Target, biotin synthesis protein BioC from Bacteroidaceae: MKQIYIIQRHHPRLLLFFAGWGADETPFKEYRPEDSDFMVCYDYRTLDFDKSGLDEYKEINVIGWSMGVWAASQVMPQLSLPITHSIAINGTPYPIDQHRGIPPAIFRGTLDGLTGASLHKFLRRMCADGTAFRAFLQVTPRRPLEELREELAEIERINAKASLKAGSFHWQQAVAGSNDRIIPPANQLQAWKESGTPARQTEDAHYQEELFRHYLQELWTNN

Starting minibinder, 63 residues: MAEIFDEDFSFEDIVFFLQQYKKKYNIDLTEEKIIKLLLEYFGIEPEALSEDIVQEILKKINE

Predicted structure:
């Protein structure tokens, strides 16, 4: 995957954010977590992860969004990093699953039918409304369509070969937006119920600026 | 106009996308380019676009 420091100031704390499919740092690079370094991870055509220097942090707070929940669940258990807090947002450790993730037929349809037009439909469905979609168009990721297709195909291949139990990484809490049109909220809640992770439902869409302002900028780790 | 476009996209969404595209690549959009972009990013067939619709889009993206 790609690992981009937004803030690298040698703070004792790191905010480690695993973004979704088709993401890069563009939508997230303006957030400023207080007294923290900030890393954005994306591009799951490989789950290779460079932990160099990350074990020097006193505290690492992990946030997974969308497919980033799966990616973090796969890589973090092997790394033995000083994780102090973890939250999953509009995601599940099961990327392709009828009841705990994106239904297999929907995932396959997205992959096989991927075009510039279907991608724009997907981006619109991520957002709560047209106003939010237009705001997202100002920060659209700068990745070519072929790369996005490869990423979905690799997620499918890695997931099919993964013998690792989903949920081997402990998520302390989860948030499922009731207006999430990408990963069914009921499927997210089911996944978290099975893993014993406390989950709450909000009225958020899959992508929502208020959601990211809260988790990428404001202090959510009270206590 | 809403019936000609995809039910997920408004006329305002399309105009805003084209404005962002102009800004991103620092170019002016011709009618021909607009038609190509609408097919590529919105799946709108050129046959669904009247001269009047394309002219209205061109007018709006230059406001």
């Amino acid at each position: 995957m790609k690992q981009i420091y937004i803030i690298q100031r040698h703070h004792p704390r790191l905010l480690l954010f695993f973004a979704g499919w088709g993401a890069d740092e563009t939508p997230f690079k303006e957030y400023r977590p207080e007294d923290s370094d900030f890393m954005v991870c994306y591009d799951y055509r490989t789950l290779d992860f460079d932990k160099s220097g990350l074990d020097e942090y006193k505290e690492i707070n992990v946030i997974g969004w969308s497919m980033g929940v799966w990616a973090a669940s796969q890589v973090m258990p092997q790394l033995s990093l000083p994780i102090t807090h973890s939250i999953a947002i509009n995601g599940t450790p099961y990327p392709i699953d009828q009841h705990r993730g994106i239904p297999p037929a929907i995932f396959r349809g997205t992959l096989d039918g991927l075009t510039g037009a279907s991608l724009h439909k997907f981006l619109r469905r991520m957002c709560a409304d047209g106003t939010a979609f237009r705001a997202f168009l100002q920060v659209t990721p700068r990745r070519p369509l072929e790369e996005l297709r490869e990423e979905l195909a690799e997620i499918e291949r890695i997931n099919a070969k993964a013998s690792l139990k989903a949920g081997s990484f402990h998520w302390q809490q989860a948030v499922a937006g009731s207006n999430d049109r990408i990963i069914p909220p009921a499927n997210q809640l089911q996944a978290w119920k099975e893993s014993g992770t406390p989950a709450r439902q909000t009225e958020d869409a899959h992508y929502q600026e208020e959601l990211f302002r809260h988790y990428l900028q404001e202090l959510w780790t009270n206590n | 106009m809403a019936e000609i476009f995809d039910e997920d996209f408004s006329f305002e969404d399309i105009v805003f996308f084209l404005q962002q595209y102009k800004k991103k690549y620092n170019i002016d959009l011709t009618e021909e380019k607009i038609i190509k972009l609408l097919l590529e990013y919105f799946g709108i067939e050129p046959e669904a676009l009247s001269e009047d619709i394309v002219q209205e889009i061109l007018k709006k993206i230059n406001e």

The site is a largely helical, positively charged surface of BioC. In the binder's opening loop, D6 and D8 form salt bridges with target K121 and R125, while F9 rests against target H120, K121, R124 and F133. Binder helix 1 pairs E12 and D13 with target R134 and sets F16 and F17 against target L137. From helix 2, E40 and Y41 hydrogen-bond to target A117 and H120. All structures and binding effects described here are computed rather than measured.

## Design 1

Of the starting design and its E12R/D13G/F17M variant, the better predicted binder is the starting design, by far. The variant has no reliable pose, so explanations rest on the old contacts. Both acids that paired with target R134 are removed, and the new arginine may repel it. Glycine may also loosen helix 1, while methionine replaces the ring that lay against target H120 and L137.

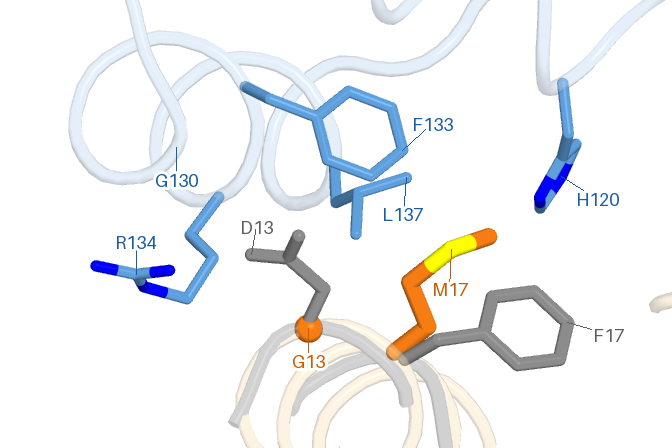
F17M and D13G overlaid on the earlier pose near target H120, F133, R134 and L137, with old side chains gray, new ones orange and target residues blue. Each close-up shows one of several predicted models, with close polar atoms joined by dashes; the text follows the consensus of the predictions, so the two can differ.

## Design 2

As a result of D6S and F16A, predicted affinity falls sharply. The variant cannot be placed with confidence. Serine cannot keep the loop's salt bridge to target K121, and alanine offers little of the surface that F16 laid against target R134, L137 and Q138. Either loss could be responsible.

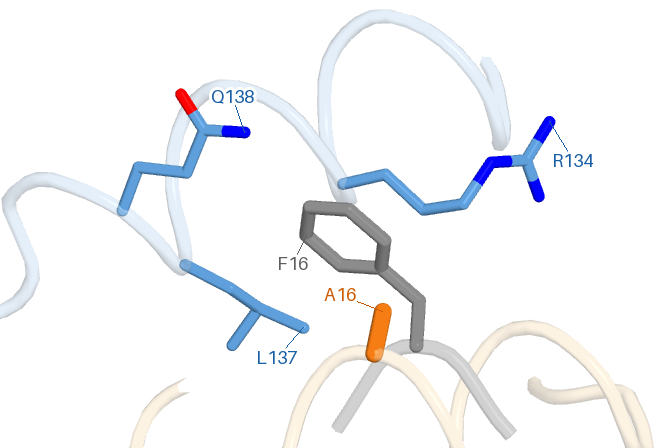
F16A beside target R134, L137 and Q138.

## Design 3

With K24R and E51D, recognition of the target is expected to improve, and this design becomes the running best. On helix 1, K24 only grazed target R142, whereas R24 lies against it. Both are positive, but the flat guanidinium groups of arginines can stack, which may offset the repulsion. Position 51, on helix 3, has no lasting target contact with either side chain, making K24R the likelier contributor.

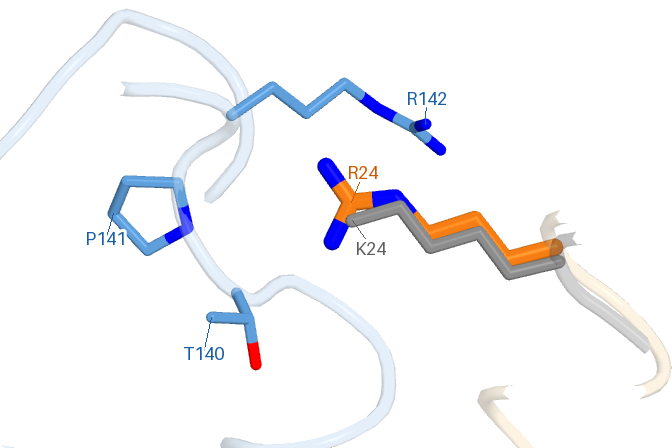
K24R beside target T140, P141 and R142.

## Design 4

Modelled binding after F16V and Y41D is greatly improved, and both mutations are carried forward. V16 still touches target R134 and L137 but gives up Q138. D41 retains the tyrosine's packing and backbone hydrogen bond with target H120. Elsewhere, binder S10 gains a hydrogen bond to target R134, and binder R24 bonds to the side chain and backbone of target T140, although binder F17 leaves target L137. Smaller side chains may let the binder settle differently, but neither mutation is tested alone.

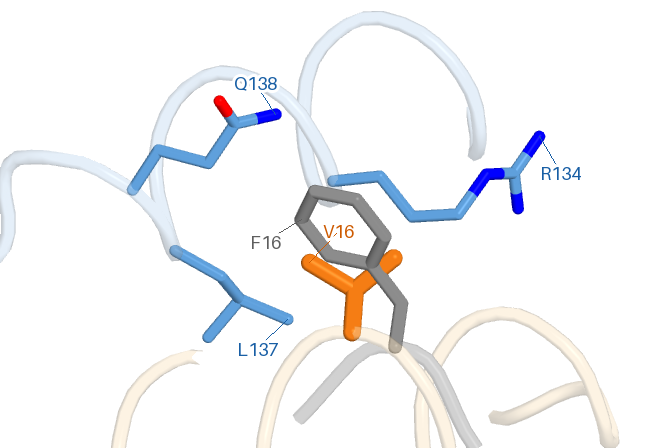
F16V beside target R134, L137 and Q138.

## Design 5

Between the running best and the D8L/D41F variant, the predictions strongly favor the running best. In the loop, L8 contacts target K121 and R124 more fully than D8 did and forms a backbone hydrogen bond to R124. F41 keeps target H120 and adds G116, while binder F17 regains target L137. These added contacts do not explain the decline. Removing two negative charges beside a basic surface is one possible cause.

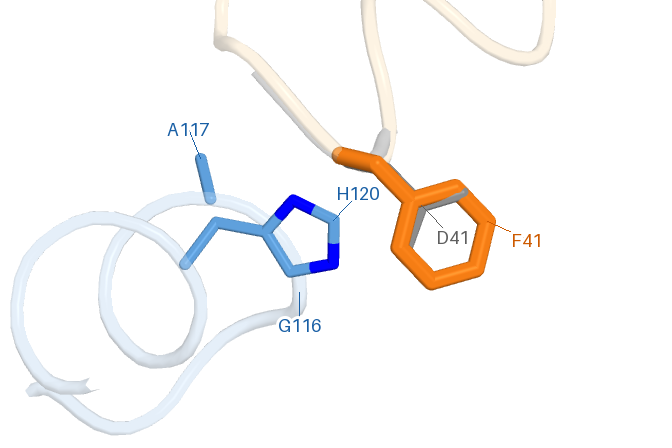
D41F beside target G116, A117 and H120.

## Design 6

F9Y and D41Y together cause a large drop in computed affinity, and no dependable pose emerges. F9 sat among target H120, K121 and F133, where an added hydroxyl may be hard to accommodate. D41Y also restores the bulky, neutral side chain removed in design 4.

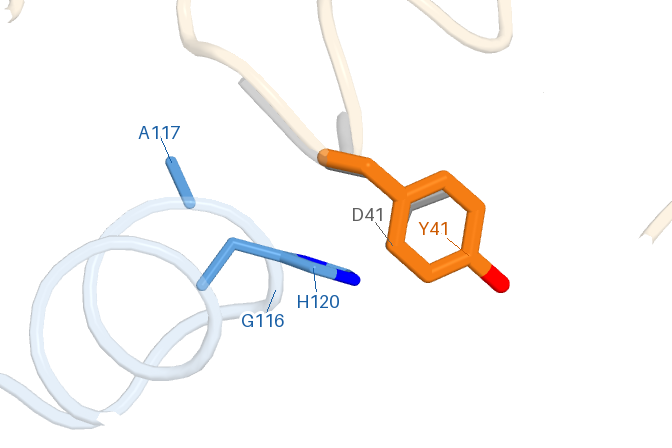
D41Y overlaid on the earlier pose near target G116, A117 and H120.

## Design 7

Should D6Q and E40S be made, recognition is predicted to deteriorate severely. The binder's placement becomes uncertain. Glutamine lacks the charge that paired D6 with target K121. E40 bonded to target A117 through its backbone, which serine could also do, so any cost there may involve overall charge or the stability of helix 2.

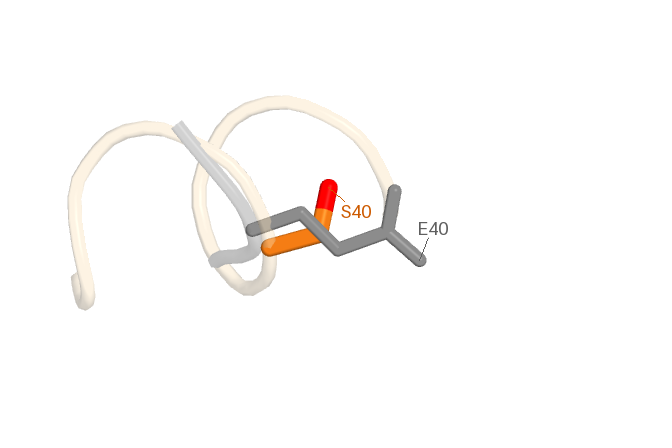
E40S overlaid on the earlier pose, with no target residue near enough to draw.

## Design 8

Predicted binding after F9L and E12S is much reduced, with no well-defined complex. Leucine is hydrophobic but lacks the flat ring that met target H120, K121 and F133. On helix 1, serine may be too short to lie along target R134 as E12 did. Together with design 6, this suggests a preference for phenylalanine at position 9, without isolating it.

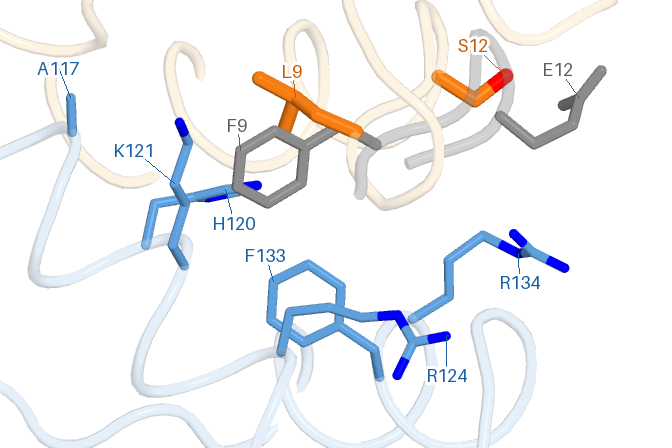
F9L and E12S near target H120, K121, R124, F133 and R134.

## Design 9

Of the running best and the Q20L/R24K variant, the better predicted binder is the running best. On helix 1, L20 keeps target Q138 and adds L137. K24, however, loses the arginine's hydrogen bonds to target T140 and P141 and its contact with R142, plausibly because lysine has fewer donors and no flat face. Binder S10 and F42 also release target R134 and H120, respectively.

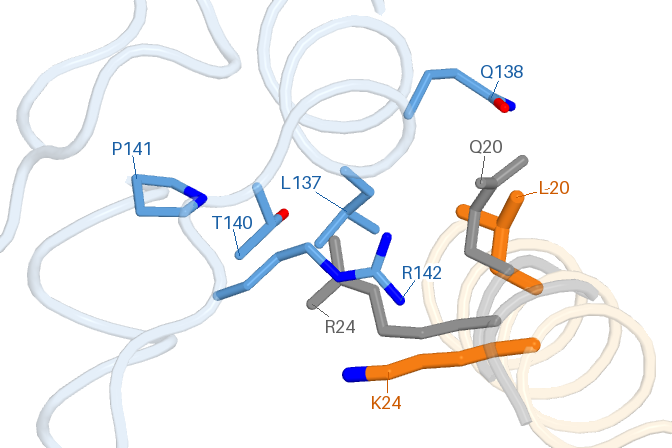
R24K and Q20L near target L137, Q138, T140, P141 and R142.

## Design 10

As a result of R24T and D41Y, modelled affinity decreases steeply. No trustworthy pose is available, but threonine is probably too short to reach the target's T140–R142 loop. Tyrosine again replaces the acid beside target H120, so the cost could arise at either position.

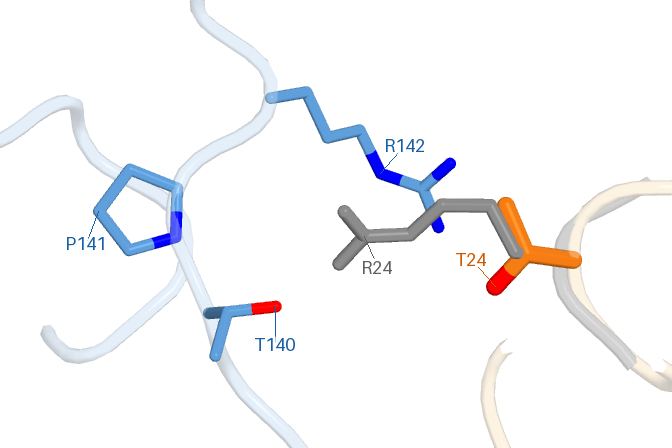
R24T overlaid on the earlier pose near target T140, P141 and R142.

## Design 11

With A2E, F5L and Q20V, recognition is predicted to improve, and all three enter the running best. Loop positions 2 and 5 make no stable target contact before or after, and V20 touches target Q138 as glutamine did. Binder D6 now packs against target K121 and binder D8 gains a backbone hydrogen bond to target R124, while binder R24 loses its bond to target P141. A better-seated loop or the extra negative charge could contribute, but the mutations' effects cannot be separated.

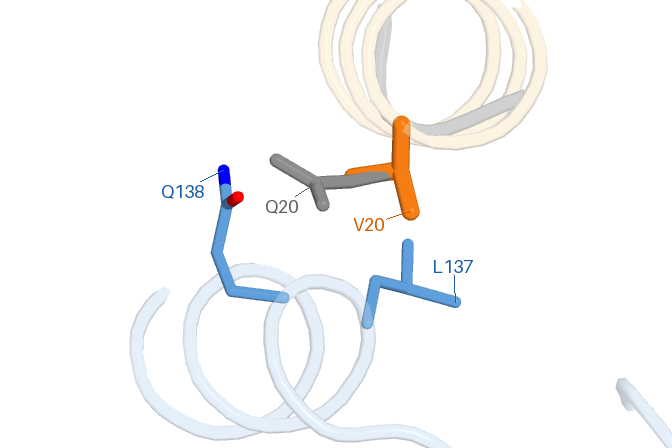
Q20V beside target L137 and Q138.

## Design 12

Computed binding after D13Y, V20I and D41N is far weaker, and the pose is unresolved. D13 touched target F133 and formed a salt bridge with R134, so tyrosine removes a charge pair and may crowd the site. The other mutations add bulk near target Q138 and neutralize the acid beside target H120.

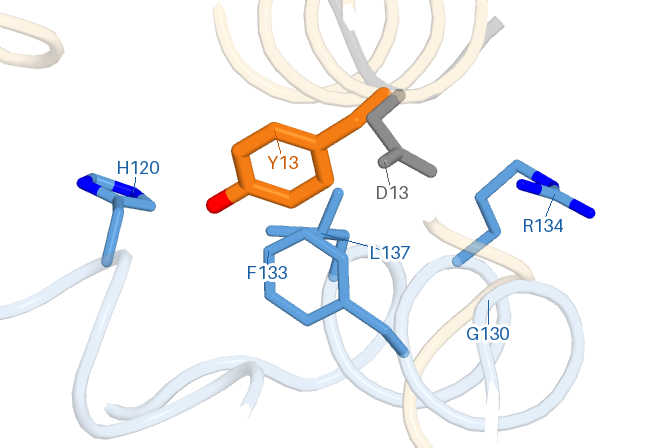
D13Y overlaid on the earlier pose near target H120, G130, F133, R134 and L137.

## Design 13

Set against the D6S/F42M variant, the running best is much the stronger predicted binder. S6 loses target K121, while M42, on helix 2, still touches target H120. Binder D8 and D41 pick up contacts with target K121 and A117, but hydrogen bonds from binder D8, S10 and E40 to target R124, R134 and A117 disappear. This suggests a shift extending beyond the mutated positions.

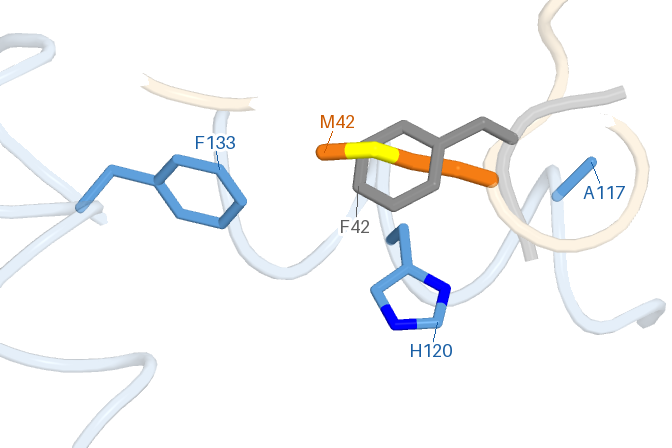
F42M beside target A117, H120 and F133.

## Design 14

With D6S, D41H and I61V, predicted affinity roughly holds, and the running best is retained. S6 again loses target K121, but binder D8 takes over the salt bridge, which may compensate. H41 preserves the contacts with target H120, so an acid is not strictly required there. Position 61, on helix 3, stays off the interface. Lost contacts from binder D8 and F9 to target R124, and from binder S10 to target R134, bring no evident net cost.

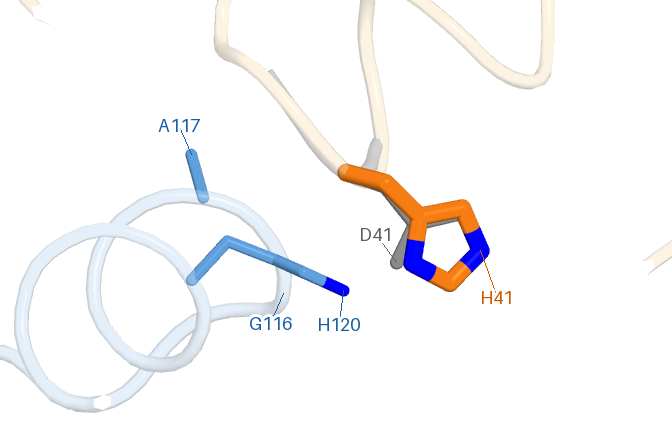
D41H beside target G116, A117 and H120.

## Design 15

Should R24Y, E40R and F42Q be made, recognition is expected to worsen greatly. The variant finds no convincing pose. Tyrosine probably cannot reproduce the arginine's bonding to target T140, R40 brings positive charge toward a basic surface, and glutamine replaces the ring against target H120.

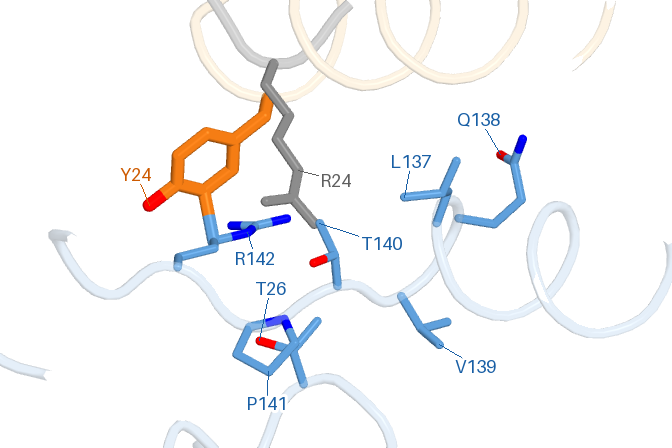
R24Y overlaid on the earlier pose near target T26 and L137 through R142.

## Design 16

Modelled binding after I4V and F42M is sharply reduced. Loop position 4 stays clear of the target, while M42 keeps target H120 and adds F133. Other contacts appear, including a salt bridge from binder D8 to target K121, but binder D8 and S10 lose their hydrogen bonds to target R124 and R134. These exchanges do not clearly explain so large a decline. F42M is shared with design 13, hinting that the aromatic ring matters.

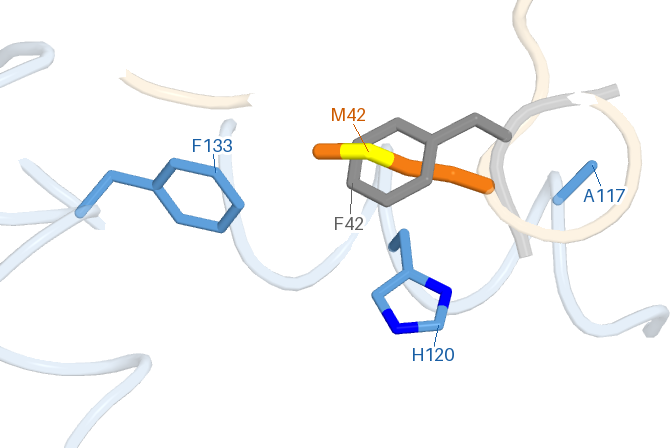
F42M near target A117, H120 and F133.

## What the target favors

The best design overall is design 11, which carries A2E, F5L, F16V, Q20V, K24R, Y41D and E51D. It has a confidently modelled interface and is predicted to bind far better than the start.

Final sequence: MEEILDEDFSFEDIVVFLQVYKKRYNIDLTEEKIIKLLLEDFGIEPEALSDDIVQEILKKINE

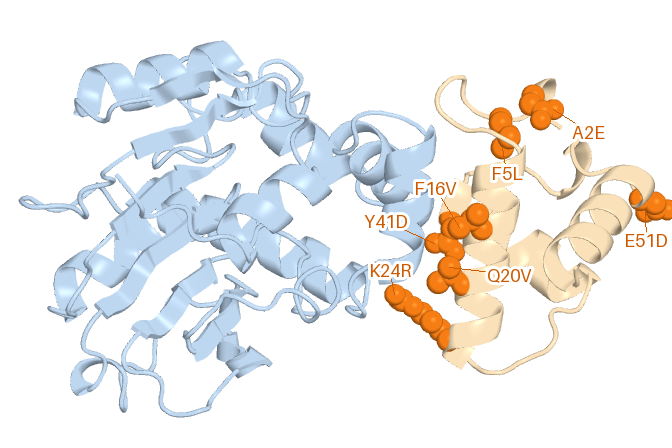
The final complex, with the target pale blue, the binder pale orange and side chains that differ from the start as orange spheres.

The predictions favor a binder that presents acids to BioC's basic helical surface, with D13 paired to target R134 and a loop acid, D6 or possibly D8, paired to target K121. They favor phenylalanine at binder positions 9 and 42 around target H120, and arginine at 24 to reach target T140 and R142. Compact valines at 16 and 20 suit the patch formed by target R134, L137 and Q138. Binder positions 40 and 41 supply backbone hydrogen bonds to target A117 and H120, with aspartate or histidine accommodated at 41.

The predictions argue against stripping acids from the interface or reversing their charge, replacing F9, F42 or R24, and placing phenylalanine or tyrosine at 41. Because every design combines mutations, each of these preferences remains an inference.